The target was an HU family DNA-binding protein from Streptomyces, or possibly one domain of it. The site lay near its N-terminus, where an extended loop ran into a helix, a short turn and the start of a second helix.

Target sequence: MTTHVQPKTDLNKGELADALAAELGISRRQARLAVEGVFDLIARAVSAGHTVTISNFGSWRPEEKPARAARNPFTGERVQVPARGGMRWRTSPRLREHLRDGTAATIRKHPKGTLRAGGDVA

Starting nanobody (VHH) sequence: QVQLVESGGGLAKPGGSLRLSCVATGTIDDIVVAGWYRQAPGKDRELVAEILGTSFVNYADSVKGRFTISRDDAKNAVYLQMSDLKSEDTAVYYCNIKSAGDSLPPGAYYDYWGQGTRVTVSS

The predicted pose of the binder on its target:
């Protein structure tokens, strides 16, 4: 039987890392390094022009919005909107199903709980 | 040696409030999961509330909206604010803390339990 555990508020990096520490039974320091490392690698790959895909979760890909001419809607004055870099997210179909239903998704190959009693230490 | 010191139990009337406290003494690694369990006479111990990390909170259905778990890392403390108490809340309440550190393999943790504090709700 799977139980939803949900946060009370929006999460920052530190709070996500604290949850990872609980999930994996690792120190908060190790969890922080892991979260930072994963997102650093995603950022580097996308900055280099590559797509990063996580099955059953989604993908990040590079996107750039070109410079364009436009008009100020209040004055009618012509303006130039500069080019800017971006990153496009696409949610996987399976994750979209869970988001619609409010159900917990997992991308883990072995989704059973991972916390262990200290007595199982080798 | 780590010990969990629970306090704040006692007698309450229906509709009343109590605040349970649990303080870990000694040198403890990172608290990664903290929670409260309870055991009424003749029943199995059951989860009341747990906090995973600092922001993921799980409550038993019977206490949702009435109880609030929190933690204070500066004091190595875990709290249970109990409101709108009912006779079925009568039990011995136990604090549980799971701690992990760099000296243990990933997935291993120490599991600490308090000795319990009694809560009695009666008119």
């Amino acid at each position: 039987m799977t139980t939803h555990v949900q946060p009370k508020t929006d999460l920052n990096k530190g709070e996500l890392a604290d949850a990872l520490a609980a999930e994996l039974g690792i120190s908060r320091r190790q969890a922080r390094l892991a979260v930072e490392g994963v997102f650093d690698l995603i950022a580097r790959a996308v900055s280099a022009g590559h797509t990063v895909t996580i099955s059953n979760f989604g993908s990040w890909r590079p996107e750039e919005k070109p410079a364009r001419a436009a008009r100020n809607p209040f004055t009618g004055e012509r303006v130039q909107v500069p080019a800017r870099g971006g990153m496009r997210w696409r949610t996987s179909p399976r994750l979209r199903e869970h988001l619609r239903d409010g159900t917990a998704a997992t991308i883990r190959k072995h989704p059973k709980g991972t916390l262990r009693a200290g007595g199982d230490v080798a | 040696q780590v010990q969990l010191v629970e306090s704040g139990g006692g007698l309450a009337k229906p509709g009343g409030s109590l605040r349970l406290s649990c303080v870990a003494t000694g040198t403890i690694d990172d608290i990664v999961v903290a929670g409260w369990y309870r055991q009424a006479p003749g029943k199995d111990r059951e989860l009341v509330a747990e906090i995973l990390g600092t922001s993921f909170v799980n409550y038993a259905d019977s206490v949702k909206g009435r109880f609030t778990i929190s933690r204070d890392d500066a004091k190595n403390a875990v709290y249970l604010q109990m409101s709108d108490l009912k006779s079925e809340d009568t039990a011995v309440y136990y604090c549980n803390i799971k701690s992990a550190g760099d000296s243990l393999p990933p997935g291993a943790y120490y599991d600490y339990w308090g000795q319990g504090t009694r809560v009695t709700v009666s008119s």

Residues were numbered sequentially along each chain, not by an antibody scheme. All structures and binding effects described here were inferred by computation rather than observed. Each trial introduced one or more mutations into the template, the best design up to that point.

Initially, the binder's CDR2 lay along the target's N-terminal loop and first helix, and CDR1 met target Ala21, Ala22 and Arg28. CDR3 covered target Leu24 to Gln30 and also reached the C-terminal tail.

In trial 1, Asn58→Tyr and Asp102→Tyr were examined together. Predicted binding was diminished, and the variant could not be placed reliably on the target. In the template, Asn58 of CDR2 had packed on target Val5. Asp102 of CDR3 had hydrogen-bonded to target Ser27, formed a salt bridge with Arg29 and rested against Gln30. An uncharged tyrosine could not keep that salt bridge, and both replacements added bulk, so either might have been responsible.

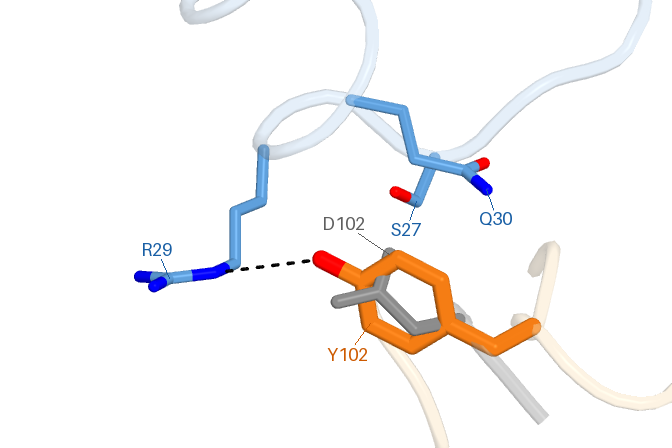
Binder Asp102→Tyr beside target Ser27, Arg29 and Gln30, with the old side chain in gray, the new one in orange and target residues in blue. Only one of the repeated predictions is pictured each time, with dashes for its possible hydrogen bonds; the discussion ignores those that don't recur across predictions.

In trial 2, the binder with Tyr109→Arg was expected to bind about as avidly as the template. Tyr109 of CDR3 had packed on target Leu115, Arg116 and Ala117 and hydrogen-bonded to the backbone of the latter two. The arginine only grazed target Ala22 and Gly25. Because the tail contacts were lost without evident cost, they probably contributed little. The mutation was not retained.

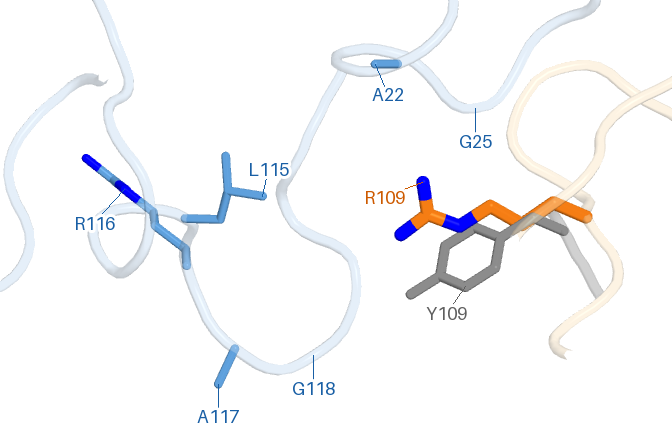
Binder Tyr109→Arg with target Ala22, Gly25 and Leu115 to Gly118.

For the trial 3 variant, Asp30→Tyr with Pro105→Thr, predicted affinity was lower than the template's, and no dependable binding geometry emerged. Asp30 of CDR1 had packed on target Arg28 and hydrogen-bonded to its backbone, whereas Pro105 of CDR3 had merely brushed target Gly25. A tyrosine might have crowded Arg28, or losing the proline might have loosened CDR3; the pairing left this unresolved.

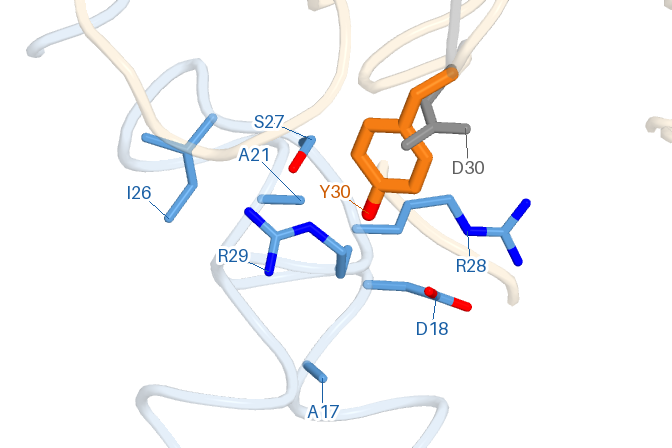
Binder Asp30→Tyr, laid onto the earlier design's pose, near target Asp18, Ala21, Ser27 and Arg28.

Trial 4 examined Val33→Thr with Asp102→Gly. The pair weakened modeled binding and left the binder's position uncertain. Val33 of CDR1 had packed on target Ala22, and threonine brought a hydroxyl group to that nonpolar contact. Glycine removed the side chain that had engaged target Ser27, Arg29 and Gln30. Together with trial 1, this was consistent with a need for the carboxylate at position 102, although it was never mutated alone.

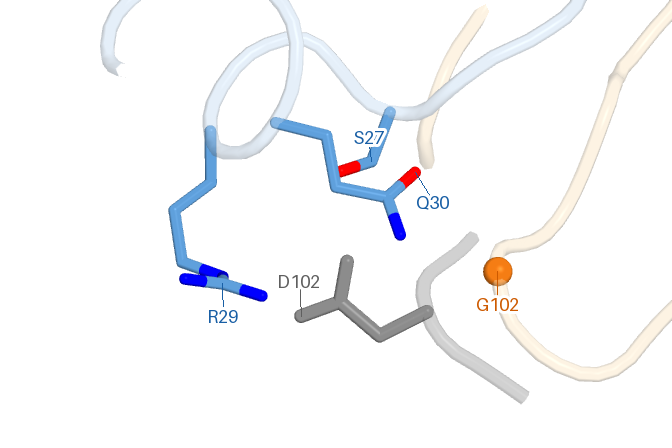
Binder Asp102→Gly, laid onto the earlier design's pose, with target Ser27, Arg29 and Gln30.

In trial 5, the binder carrying Leu52→Met and Tyr109→Ile was predicted to bind less avidly than the template, and its docking was ambiguous. Leu52 of CDR2 had packed on target Val5, and the more flexible methionine might have held that contact less well. Loss of the Tyr109 tail contacts seemed an insufficient explanation, given trial 2, but a β-branched isoleucine could have altered the shape of CDR3.

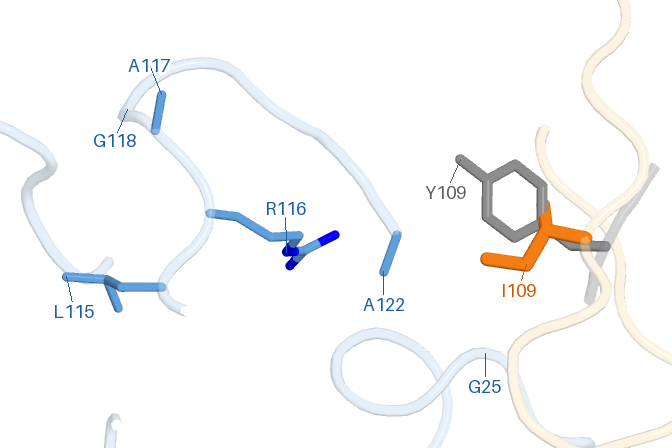
Binder Tyr109→Ile with target Gly25, Leu115 to Gly118 and Ala122.

For Gly107→Tyr, tested alone in trial 6, computed affinity was lower than the template's, and no trustworthy complex was obtained. Gly107 of CDR3 had made backbone-to-backbone hydrogen bonds with target Leu24 and Gly25, where the first helix ended. Glycine allows close approach and backbone angles unfavorable to other residues, and tyrosine probably interfered with one or both.

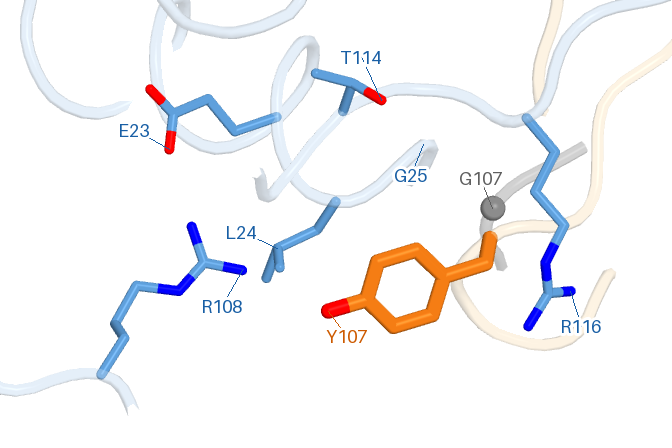
Binder Gly107→Tyr near target Glu23, Leu24, Gly25 and Arg116.

Trial 7 examined Leu104→Ile and Tyr109→Pro, both in CDR3. Predicted binding was reduced, with no well-defined arrangement of the two chains. Leu104 had packed on target Val121, so both original residues had faced the tail. Proline restricts the backbone and lacks an amide hydrogen, which could have distorted the loop, though the branching of Ile104 might also have mattered. The starting design remained the template.

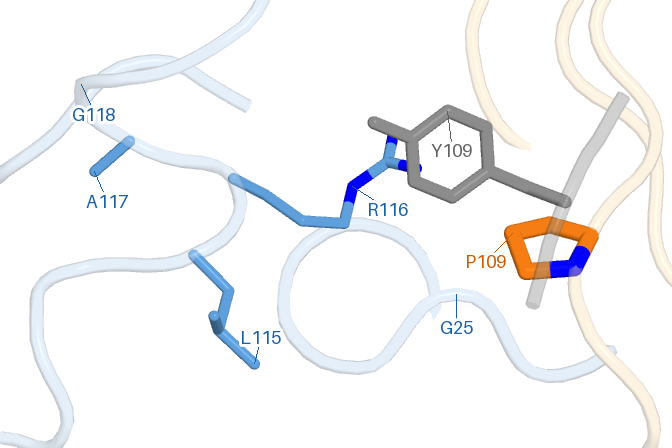
Binder Tyr109→Pro with target Gly25 and Leu115 to Gly118.

In trial 8, the binder with Ser55→Val and Asn58→Gly was expected to bind more avidly than the template. Ser55 of CDR2 had only skimmed target Pro7, Lys8, Leu11 and Glu15. Val55 packed on Pro7, Leu11 and Glu15 and formed a backbone-to-backbone hydrogen bond with Lys8, as suited a nonpolar, strand-favoring residue beside an extended segment. Gly58 gave up the packing of Asn58 on target Val5 and lightly touched Thr3 to Val5.

Nearby, binder Phe56 also lost Val5, but Glu50 now packed on it and hydrogen-bonded to target Thr3, while framework Leu47 packed on Thr3. Removing the side chain at position 58 may have let the target's N-terminus settle there. The separate contributions of the mutations were unknown, and both were carried into the new template.

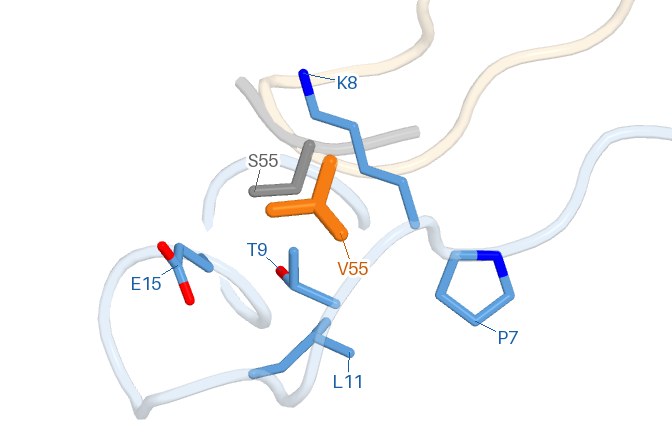
Binder Ser55→Val with target Pro7, Lys8, Thr9, Leu11 and Glu15.

For the trial 9 variant, Phe56→Ile, predicted affinity was far lower than the template's, and the binder found no convincing placement. Phe56 of CDR2 had packed among target Gln6, Pro7, Leu11 and Ala19, between the N-terminal loop and the first helix. Isoleucine is also hydrophobic, so the result suggested that this recess required the reach and flat face of an aromatic ring.

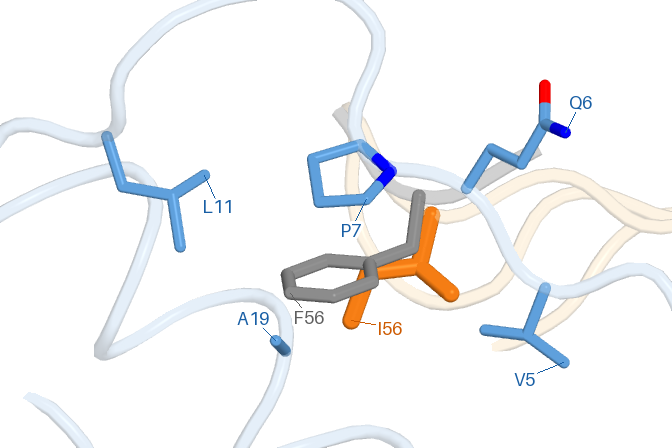
Binder Phe56→Ile with target Val5, Gln6, Pro7, Leu11 and Ala19.

Trial 10 examined Pro106→Leu. It sharply diminished predicted binding, and the orientation of the binder became indeterminate. Pro106 of CDR3 had packed on target Ile26. Leucine could in principle have offered similar nonpolar contact, so the proline's compact ring probably mattered for fit, or for holding Gly107 in position to pair with the target backbone.

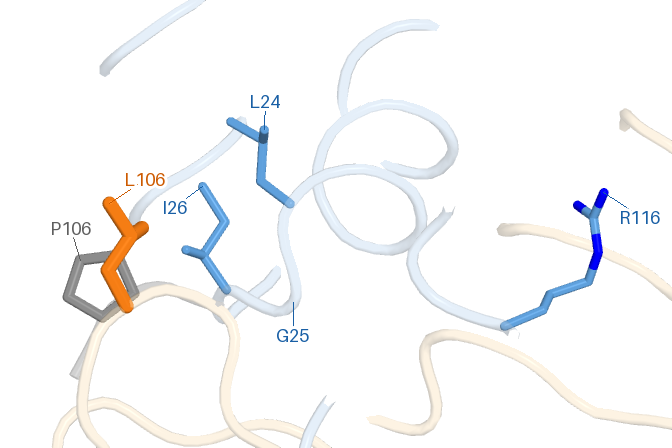
Binder Pro106→Leu with target Leu24, Gly25, Ile26 and Arg116.

In trial 11, the binder with Leu52→Trp and Tyr109→Phe was predicted to bind more avidly than the template. Leu52 had packed on target Val5 and Ala22; Trp52 kept these contacts and extended to Glu23. Tyr109, whose packing in this template was confined to target Leu115, gave way to a phenylalanine resting on Gly25. Binder Phe56 regained target Val5, while Thr54 lost its packing and hydrogen bond with target Asp18.

Alanine and glycine leave room for a ring to lie close to the backbone, so either mutation could have helped. Both entered the template.

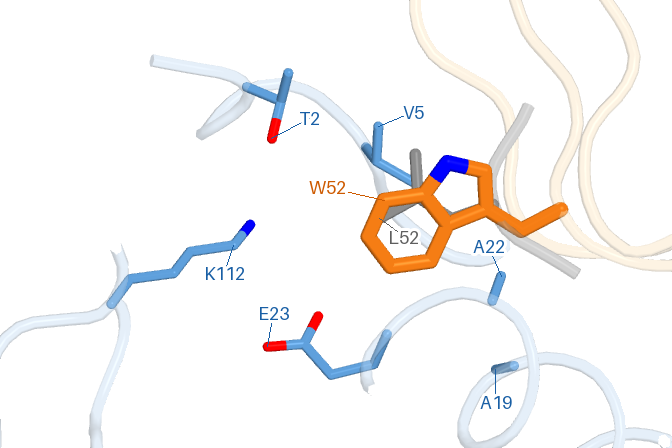
Binder Leu52→Trp with target Val5, Ala19, Ala22 and Glu23.

For Phe56→Trp in trial 12, computed affinity was higher than the template's. Trp56 preserved the phenylalanine's packing on target Val5, Gln6, Pro7, Leu11 and Ala19, reached Leu16, and hydrogen-bonded to the backbone of Glu15. Binder Trp52 also gained contact with target Ala19. The indole apparently filled the recess more completely while supplying an NH donor that phenylalanine lacked. This agreed with the loss predicted for the smaller isoleucine, and the variant became the template.

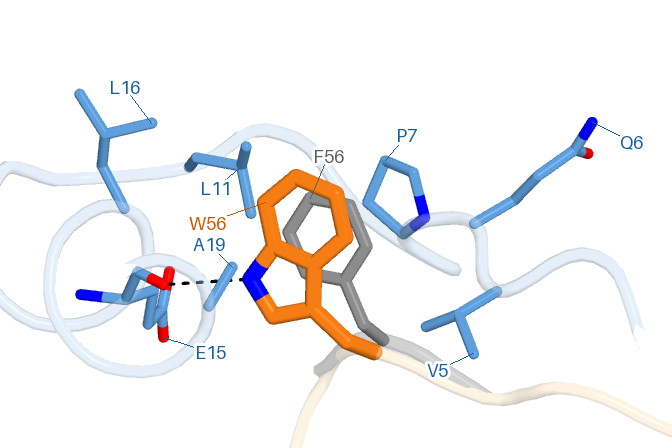
Binder Phe56→Trp with target Val5, Gln6, Pro7, Leu11, Glu15, Leu16 and Ala19.

Trial 13 examined the reversions Trp52→Leu and Trp56→Phe together. Predicted binding was greatly diminished. Leu52 retained target Val5 and Ala22 but lost Ala19 and Glu23, and Phe56 lost Leu16 and the hydrogen bond to Glu15. Binder Asp30 also ceased to pack on target Ser27. A restored hydrogen bond from binder Thr54 to target Asp18 and new packing of Tyr110 on target Val121 did not compensate. Coverage of the helix therefore appeared to outweigh these contacts, and the tryptophans were kept.

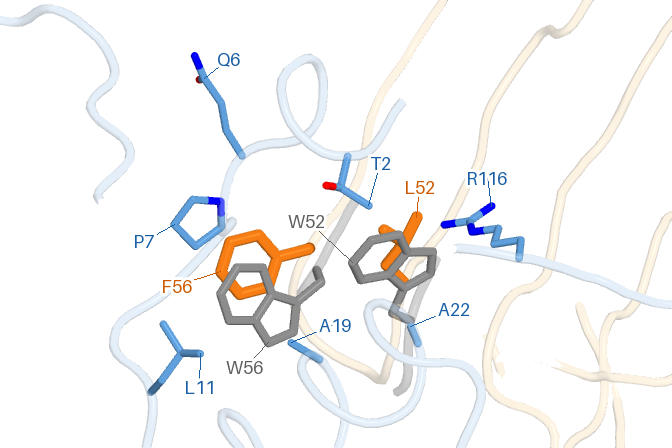
Binder Trp56→Phe and Trp52→Leu with target Gln6, Pro7, Leu11, Ala19 and Ala22.

In trial 14, the binder with Tyr59→Phe and Gly101→Val was expected to bind about as avidly as the template. Before and after mutation, position 59 of CDR2 made only marginal contact with target Thr3, as did position 101 of CDR3 with target Ser27. Binder Asp30 lost its contacts with target Ser27 and Arg28, a change not readily explained by the mutated residues' own contacts and one that suggested Asp30 was not decisive. Neither mutation was adopted.

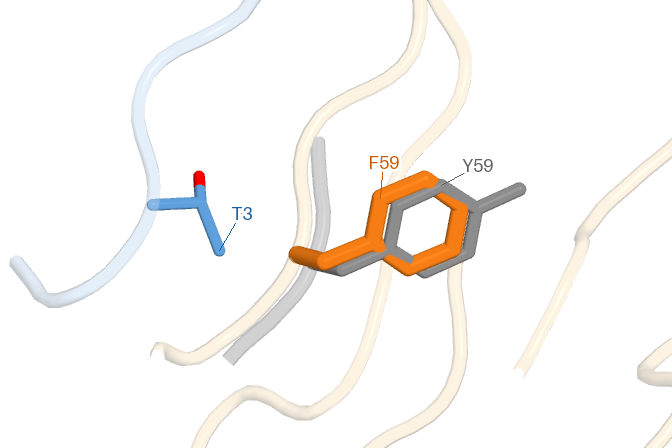
Binder Tyr59→Phe beside target Thr3.

For the trial 15 variant, Gly101→Ser, predicted affinity was similar to the template's. Gly101 had grazed target Ser27, and the serine made no persistent contact with the target. As in trial 14, this position seemed to tolerate a small side chain without making use of it. The template was unchanged.

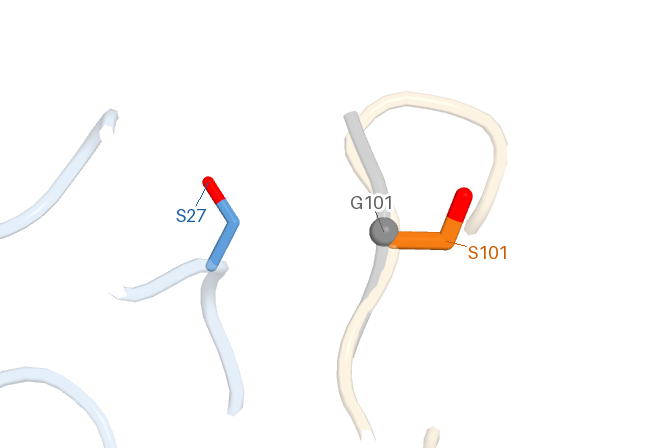
Binder Gly101→Ser beside target Ser27.

The best design overall was that of trial 12, which carried Leu52→Trp, Ser55→Val, Phe56→Trp, Asn58→Gly and Tyr109→Phe. It was predicted to bind far better than the starting nanobody, although its modeled interface was only moderately certain.

Final sequence: QVQLVESGGGLAKPGGSLRLSCVATGTIDDIVVAGWYRQAPGKDRELVAEIWGTVWVGYADSVKGRFTISRDDAKNAVYLQMSDLKSEDTAVYYCNIKSAGDSLPPGAFYDYWGQGTRVTVSS

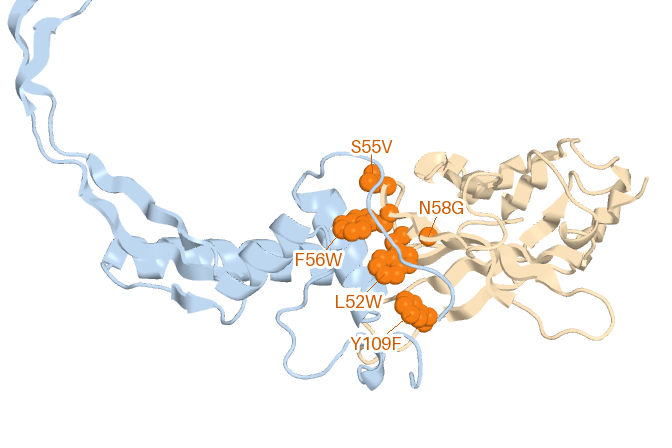
The whole final complex, with the target in pale blue, the binder in pale orange and side chains differing from the start as orange spheres.

Taken together, the predictions favored a binder that filled the largely nonpolar recess between the target's N-terminal loop and first helix. The clearest preference was at binder position 56, where tryptophan surpassed phenylalanine and isoleucine was strongly disfavored. Tryptophan at 52, covering target Val5, Ala19, Ala22 and Glu23, and valine at 55 with glycine at 58 were also favored, though only in combinations. In the final model, Val55 and Val57 paired with the backbone of target Lys8 and Gln6, respectively, while Leu47 and Glu50 held target Thr3.

At the turn beyond the helix, the predictions favored keeping Pro106 on target Ile26 and Gly107 against the backbone of Leu24 and Gly25, and more tentatively an acidic residue at 102 facing target Arg29. Positions 59 and 101 and contacts with the target's tail appeared to offer little. Position 109 accepted arginine or phenylalanine, whereas isoleucine and proline occurred only in pairs with weaker predicted binding. The changes the predictions most clearly argued against were removing the aromatic ring at 56 and putting bulkier residues in place of the CDR3 proline and glycine at 106 and 107.